Edits to a minibinder against adenosylcobinamide-phosphate guanylyltransferase

The target is adenosylcobinamide-phosphate guanylyltransferase from Bacillota.

Target sequence: MDLIIGGAYQGKLTLAAQEYGLTPEDICDLAADDPVPGVRCYIHLEELTRRQEDTESYLPLLAAAEVVIAREIGSGVVPMDAGERAWRERHGRLLRQLAQQAGSVRRVFCGLTEVLK

Starting binder sequence: SEYLESAKKIVEKVFKKFPEYKEKMKKEFDEIYENEDEDALDEFEEELYEFLAKKLPEIFSPDGVKSPYSNLSKEEIEERMKKEEEFLNQ

Folding the sequences together gives this model.
Amino acid sequence: MDLIIGGAYQGKLTLAAQEYGLTPEDICDLAADDPVPGVRCYIHLEELTRRQEDTESYLPLLAAAEVVIAREIGSGVVPMDAGERAWRERHGRLLRQLAQQAGSVRRVFCGLTEVLK
Amino acid sequence: SEYLESAKKIVEKVFKKFPEYKEKMKKEFDEIYENEDEDALDEFEEELYEFLAKKLPEIFSPDGVKSPYSNLSKEEIEERMKKEEEFLNQ
């Protein structure tokens, strides 16, 4: 599994679709659906972590994909809301666990990649 | 933040290559960086991509943001990735 992270900008999906030869049928949008077996690409991981407190139970399905795409969250101004802080912690923990299992980790900014792992 | 630091490295390379863009945008970027304002950074990133797509169309496709399923061949993608790597290593 390869992990692609960065801001909200869509350059991450564009990179992955080109590099992995993805079609819309290959992509599970975590804003709309939960992880299932056989998915090639997950997008919007931050939406799963926003709605689910136990996202770590999904690790086997997420790690079985070819690529996982996520926002990098937990930097910048600390939210005043406790729910937002809890979400940022949850998301950060899941990203670290995915990064540990990933064969590669890349950060995208402005369509350009930085290899982290 | 590591994301903000990565963004700063790229923005500084753009500023070095395009001094006129630096004149216009350095103050805005410095405020984003000092405030750690990642929402403003996302907006800045979109504007920066549009600028780069106009100035360096061989690296930054105007359609690359809007269409993740571009019609580029595998060889064209590999060549574009080489040019991106060269840009980053300047």
């Amino acid at each position: 599994m390869d992990l692609i992270i960065g801001g909200a900008y869509q350059g991450k999906l564009t990179l992955a679709a080109q590099e992995y030869g993805l079609t819309p049928e290959d992509i599970c949008d975590l804003a709309a659906d939960d992880p299932v077996p056989g998915v090639r690409c997950y997008i919007h991981l931050e939406e799963l972590t926003r709605r689910q407190e136990d996202t770590e139970s999904y690790l086997p399905l997420l790690a079985a994909a070819e690529v996982v795409i996520a926002r990098e969250i937990g930097s910048g101004v600390v939210p005043m809301d406790a729910g937002e802080r809890a979400w940022r912690e949850r998301h950060g923990r899941l990203l670290r666990q995915l990064a540990q299992q990933a064969g590669s980790v890349r950060r995208v900014f402005c369509g350009l990649t930085e290899v982290l792992k | 933040s590591e994301y903000l630091e990565s963004a700063k490295k790229i923005v500084e390379k753009v500023f070095k290559k395009f001094p006129e863009y630096k004149e216009k945008m350095k103050k805005e970027f410095d405020e984003i960086y000092e405030n750690e304002d990642e929402d403003a950074l996302d907006e800045f990133e979109e504007e920066l991509y549009e600028f780069l797509a106009k100035k360096l169309p061989e690296i930054f496709s105007p359609d690359g943001v809007k269409s993740p399923y571009s019609n580029l061949s595998k060889e064209e993608i590999e060549e574009r990735m080489k040019k991106e790597e060269e840009f980053l290593n300047q």

All structures and binding outcomes here are computed predictions, and none has been measured in an experiment.

1. D42E+P68S is predicted to impair binding, so the starting design remains the current lead. In binder helix 3, Asp42 forms a salt bridge with target Arg71 and rests against target Ala8, hydrogen bonding to its backbone. The longer glutamate keeps only the salt bridge. In the binder's loop, serine gives up Pro68's contact with target Leu13, and nearby Gly64 loses its backbone hydrogen bond to target Thr14. Either edit could be responsible.

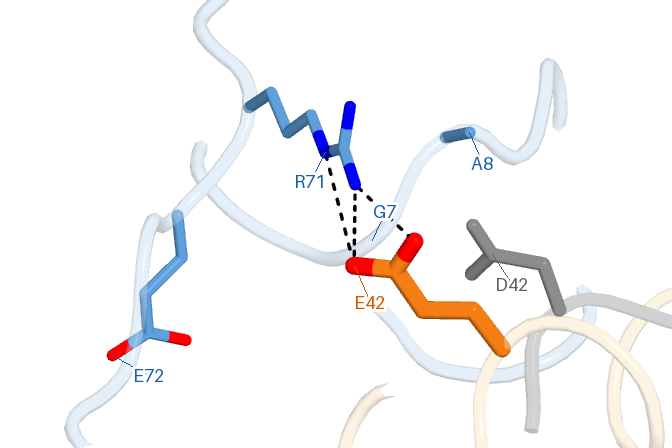
D42E beside target Ala8 and Arg71, with the old side chain in gray, the new one in orange and target residues in blue. The close-ups each come from a single predicted structure, whose polar contacts are dashed; only those that persist from model to model count as bonds in the text.

2. D42L+E45H is predicted to impair binding severely and is dropped. In the current lead, Glu45 of helix 3 lies against target Tyr9, Phe109 and Cys110 and hydrogen bonds to the Cys110 backbone. The mutant cannot be placed reliably on the target, so its contacts are unknown. Removing both carboxylates plausibly leaves this helix without its polar anchors.

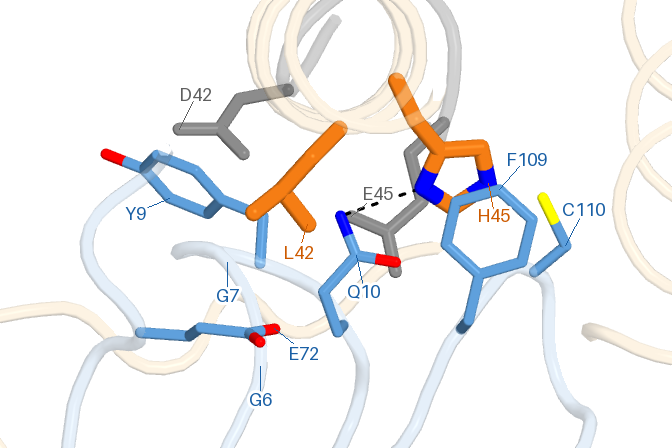
D42L+E45H, with target residues including Gly7, Tyr9, Phe109 and Cys110.

3. With D30E+E45L+P68S, predicted binding falls sharply, and the current lead stays. Again no trustworthy pose emerges. Binder Asp30, in helix 2, has no lasting contact to lose, which points toward the other edits. Leucine cannot reproduce the side-chain hydrogen bond from binder Glu45 to target Cys110, and losing the loop proline may add to the cost.

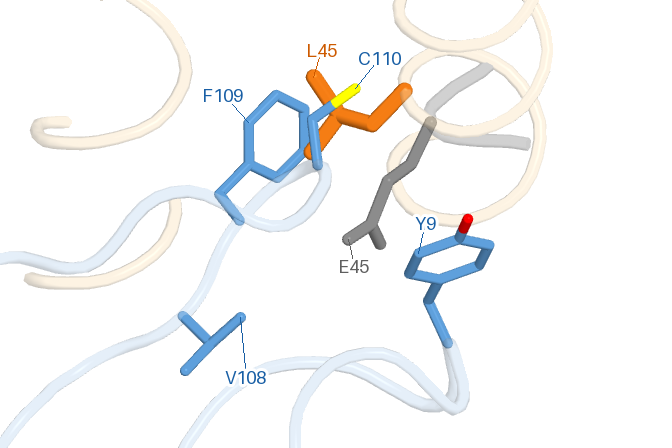
E45L, with the mutant laid onto the earlier design's pose, beside target Tyr9, Val108, Phe109 and Cys110.

4. E38H+Y69T leaves predicted binding about unchanged and is not carried forward. Binder Tyr69 reaches from the loop to target Ala17, Leu22, Thr23, Pro24 and Ile27, a patch the small threonine does not hold. In binder helix 3, Glu38 only grazes target Ser75 and Gly76, whereas histidine settles against target Gly74. Either the tyrosine matters less than its contacts suggest, or the edits offset each other.

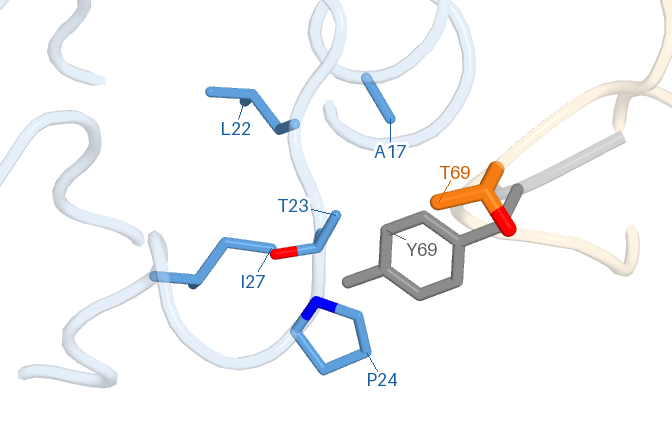
Y69T with target Ala17, Leu22, Thr23, Pro24 and Ile27.

5. Y3L+E38Q is predicted to improve binding and becomes the current lead. In binder helix 1, leucine retains Tyr3's contacts with target Gly6 and Arg107 but gives up those with Gly7, Glu72 and Phe109, including a hydrogen bond to the Gly7 backbone. Binder Gln38 gains a hydrogen bond to the backbone of target Gly74. A neutral amide, able both to donate and to accept, may suit this target loop better than a carboxylate, though neither edit can be credited alone.

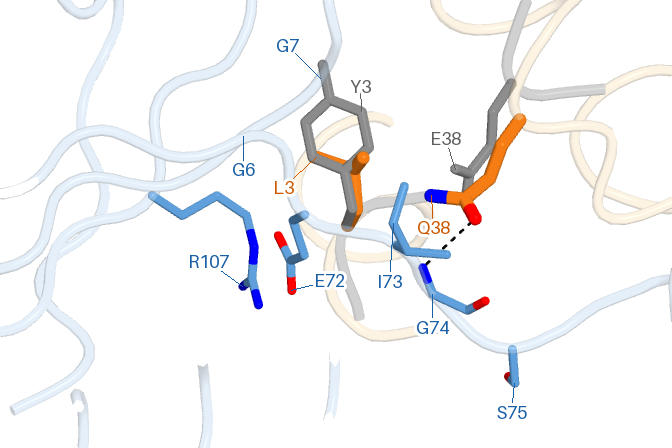
Y3L+E38Q among target residues including Gly6, Glu72, Gly74 and Arg107.

6. Predicted binding improves with S6F+E84Q, and both edits are kept. Ser6 in binder helix 1 hydrogen bonds to target Arg107 and Glu114. Phenylalanine trades those bonds for broad packing across the target's strands, at Arg107, Val108, Phe109, Leu112, Thr113 and Glu114, while binder Leu3 gains contact with target Phe109. In binder helix 4, Gln84 touches target Leu112 as the glutamate did. Surface buried by the ring is the likelier cause, although removing the charge at position 84 may contribute.

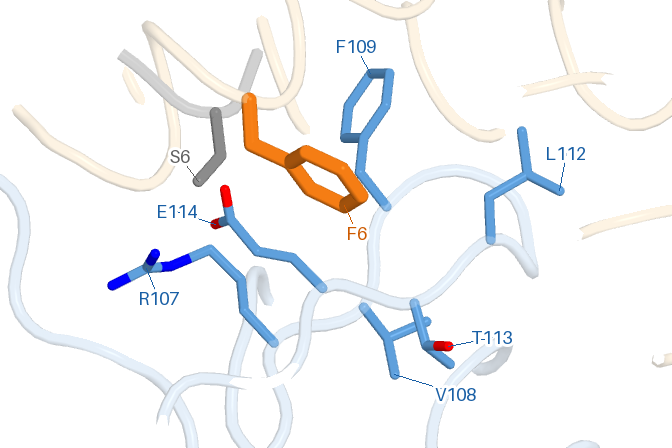
S6F with target Arg107, Val108, Phe109, Leu112, Thr113 and Glu114.

7. F6R+Y33F is predicted to impair binding greatly and is set aside. Binder Arg6 forms a salt bridge with target Glu114 and a hydrogen bond to the Thr113 backbone, but loses the ring's packing against target Val108, Phe109 and Leu112. Binder position 33, in helix 2, makes no stable contact with either side chain. The new polar bonds seem a poor exchange for nonpolar burial, though Y33F could also affect the binder's fold.

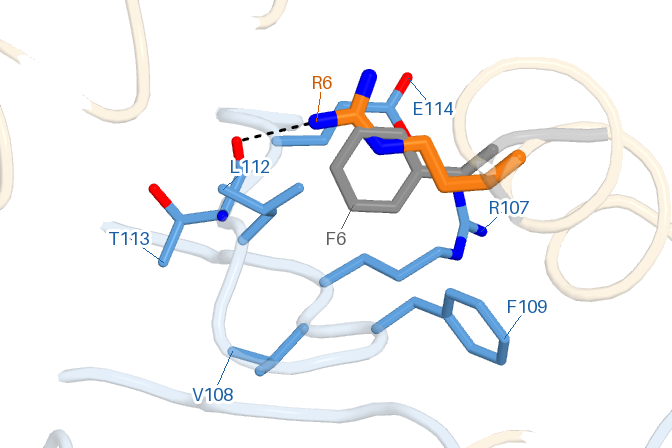
F6R beside target residues including Arg107, Phe109, Thr113 and Glu114.

8. For I10W+V11M+P68T, the prediction is much weaker binding, and the current lead stands. Ile10 in binder helix 1 touches target Phe109 and Leu112, while the bulky tryptophan meets only Leu112. Neighbouring Met11 makes fuller contact with target Phe109 than valine did. In the binder's loop, Thr68 loses the proline's contacts with target Leu13 and Thr14, and Tyr69 slips off target Ala17 and Ile27. Contacts also shift along helices 3 and 4, suggesting a wider change of fit that cannot be traced to one edit.

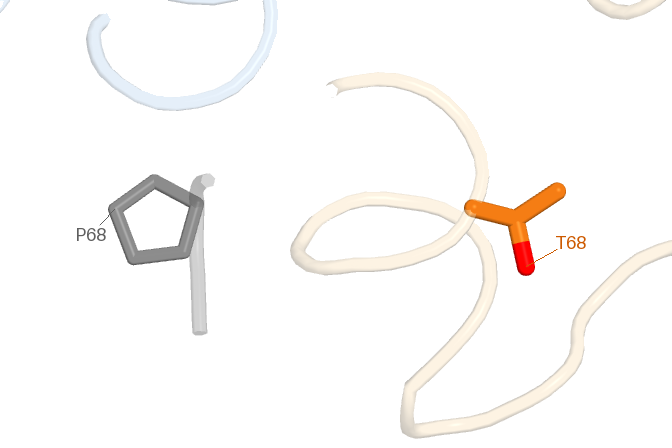
P68T, with the old binder laid onto the new pose and no target residue close enough to be drawn.

9. L3K+P68V+L88I is predicted to impair binding and is not kept. Binder Lys3 leaves target Gly6 and Phe109 and lies against Glu72 and Arg107, placing a positive charge near the arginine without forming a salt bridge to the glutamate. Binder Val68 touches target Leu13 and Ala17, and Ile88 in helix 4 preserves the contact with target Leu112. The added charge or the loss of the proline's rigidity could explain the decline.

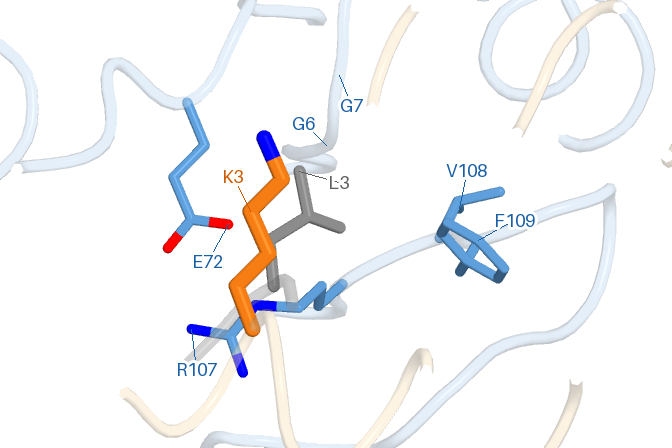
L3K with target residues including Gly6, Glu72, Arg107 and Phe109.

10. I10V+Q84I weakens predicted binding, so neither edit is retained. Valine, a carbon smaller than isoleucine, still reaches target Phe109 from binder position 10 but no longer meets target Leu112. Binder Phe60 also loses that leucine, although Ile84 stays against it. Thinner packing around target Leu112 is a reasonable explanation, with the share of each edit unresolved.

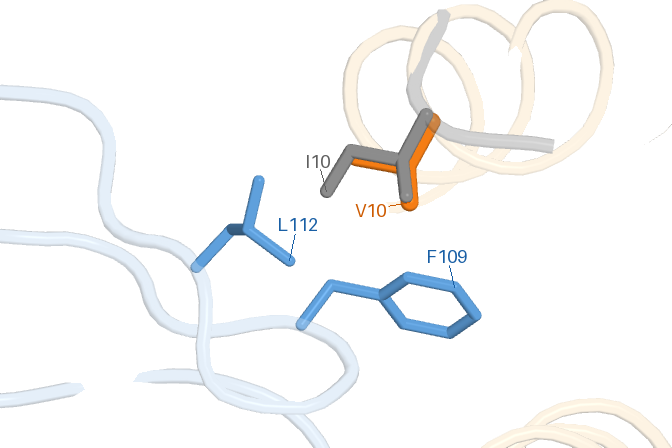
I10V beside target Phe109 and Leu112.

11. F6H+F87Y is predicted to impair binding by a wide margin and is discarded. Binder His6 covers much the same target surface as phenylalanine and hydrogen bonds to the backbone of target Leu112. However, Tyr87 in binder helix 4 loses Phe87's packing against that leucine, and binder Phe60 disengages too. The contacts only partly explain so large a drop. Burying a more polar ring at position 6 may carry a cost of its own.

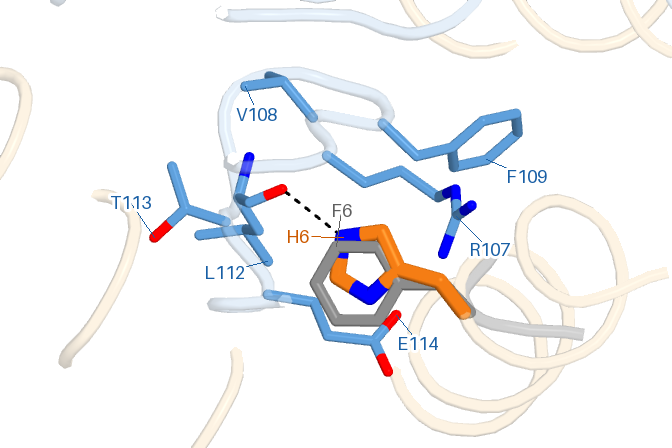
F6H with target Arg107, Val108, Phe109, Leu112, Thr113 and Glu114.

12. S70A+L72Y+M81R is predicted to improve binding, making this mutant the current lead. In binder helix 4, Met81 only skims target Glu19, whereas arginine lies against target Leu15. In the binder's loop, Ala70 gives up the serine's contact with target Gln18, which Tyr72 now brushes. Arginine's long side chain may suit this target helix by offering packing and a positive charge near Glu19, but no salt bridge appears, and the loop edits may share the credit.

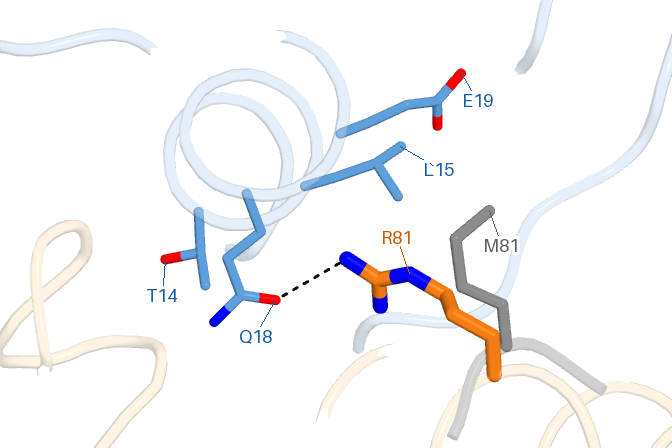
M81R beside target Thr14, Leu15, Gln18 and Glu19.

13. With R81S+L88Y, binding is predicted to weaken, and the current lead is unchanged. The short Ser81 of the binder does not reach target Leu15. Binder Tyr88 gives up the leucine's packing against target Leu112 for a glancing contact with Glu114. Both edits remove contacts from helix 4, so both probably contribute.

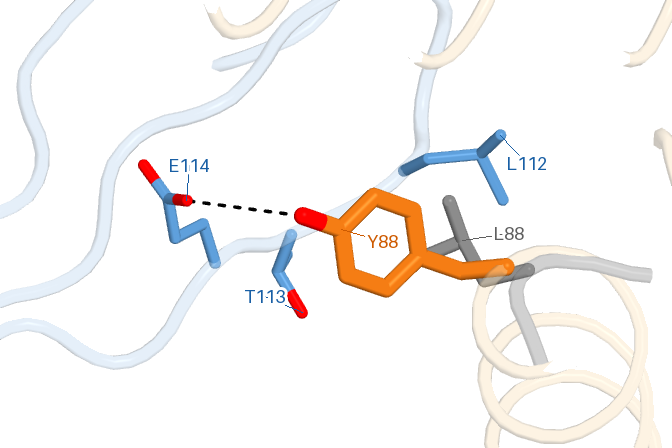
L88Y with target Leu112, Thr113 and Glu114.

14. L3W+E45L is predicted to impair binding severely and goes no further. Binder Trp3 keeps target Arg107 but exchanges Gly6 for Glu72 and Gly74. Binder Leu45 still touches target Phe109 and Cys110, and adds packing and a main-chain hydrogen bond to target Gln10. The glutamate's bond to the Cys110 backbone is gone, however, and binder Leu41 loses target Phe109. The new contacts apparently cannot replace that anchor, though the tryptophan's bulk may also interfere.

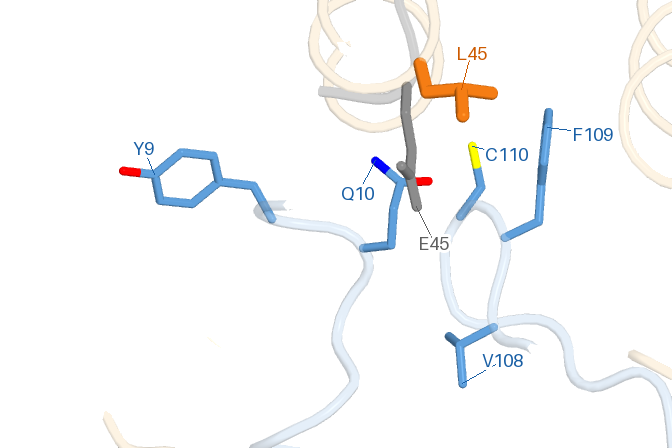
E45L beside target Tyr9, Gln10, Val108, Phe109 and Cys110.

15. E45F+I77Q brings a large loss in predicted binding and is not adopted. Binder Phe45 retains packing against target Phe109 and Cys110 but lacks the hydrogen bond. In helix 4, Gln77 touches target Gln18 as isoleucine did, while in helix 1, Glu2 loses its salt bridge to target Arg107. Together with the earlier replacements of Glu45, this suggests that packing alone is insufficient there and that the carboxylate's bond to the target backbone matters.

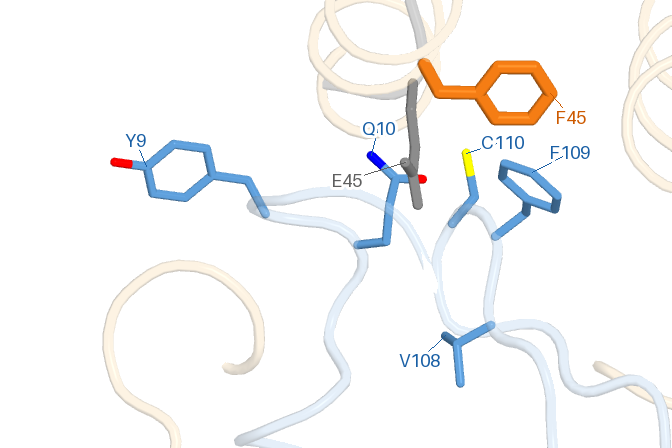
E45F with target Tyr9, Gln10, Val108, Phe109 and Cys110.

16. F6S+Q38E+L88I is predicted to impair binding, and the current lead holds. Binder Ser6 recovers its hydrogen bonds to target Arg107 and Glu114 at the expense of the ring's broad packing. Binder Gln38 bonds to the backbones of target Glu72 and Gly74, whereas glutamate keeps only Gly74. Binder Ile88 remains against target Leu112. The result fits a preference for Phe6 and Gln38 without separating their effects.

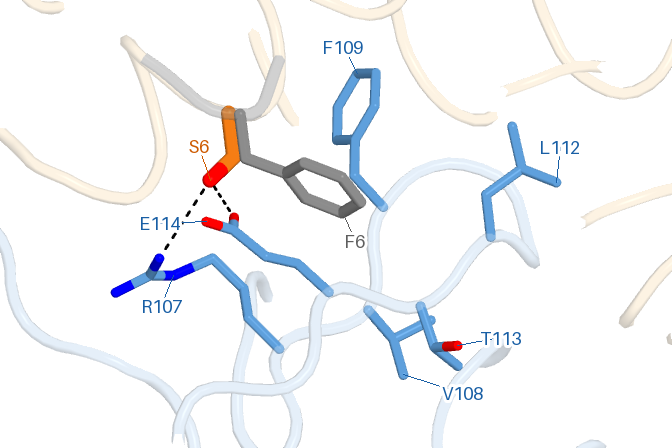
F6S beside target residues including Arg107, Phe109, Leu112 and Glu114.

The best design overall is mutant 12, which carries Y3L+S6F+E38Q+S70A+L72Y+M81R+E84Q. It is predicted to bind far better than the starting design, and its interface is modelled with confidence.

Final binder sequence: SELLEFAKKIVEKVFKKFPEYKEKMKKEFDEIYENEDQDALDEFEEELYEFLAKKLPEIFSPDGVKSPYANYSKEEIEERRKKQEEFLNQ

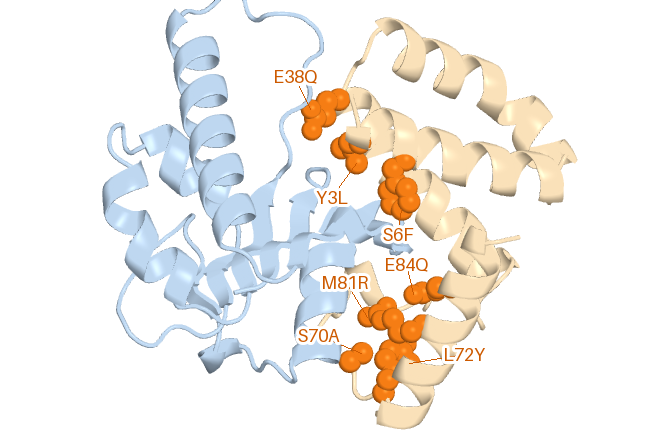
The whole final complex, with the target in pale blue, the binder in pale orange and side chains that differ from the start as orange spheres.

The predictions favor a binder that covers target Phe109, Cys110 and Leu112 with well-fitted nonpolar side chains. Binder Phe6, Ala7, Ile10, Leu41, Leu48, Tyr49, Phe60, Phe87 and Leu88 supply that surface. Designs fare better with phenylalanine at position 6 than with serine, histidine or arginine, despite the hydrogen bonds those offer, and better with isoleucine at position 10 than with valine or tryptophan.

Along binder helix 3, the predictions favor polar side chains that bond to the target's backbone: Glu45 to target Cys110, Asp42 to target Ala8 with a salt bridge to Arg71, and Gln38 to target Glu72 and Gly74. Elsewhere on the binder, they lean toward leucine at position 3, proline at 68 and arginine at 81, the last lying against target Leu15.

The clearest thing to avoid is replacing binder Glu45, since every mutant with histidine, leucine or phenylalanine there is predicted to bind far worse. Removing binder Pro68 or thinning the packing around target Leu112 also accompanies weaker predicted binding. Because every mutant combines edits, each preference at a single position remains an inference.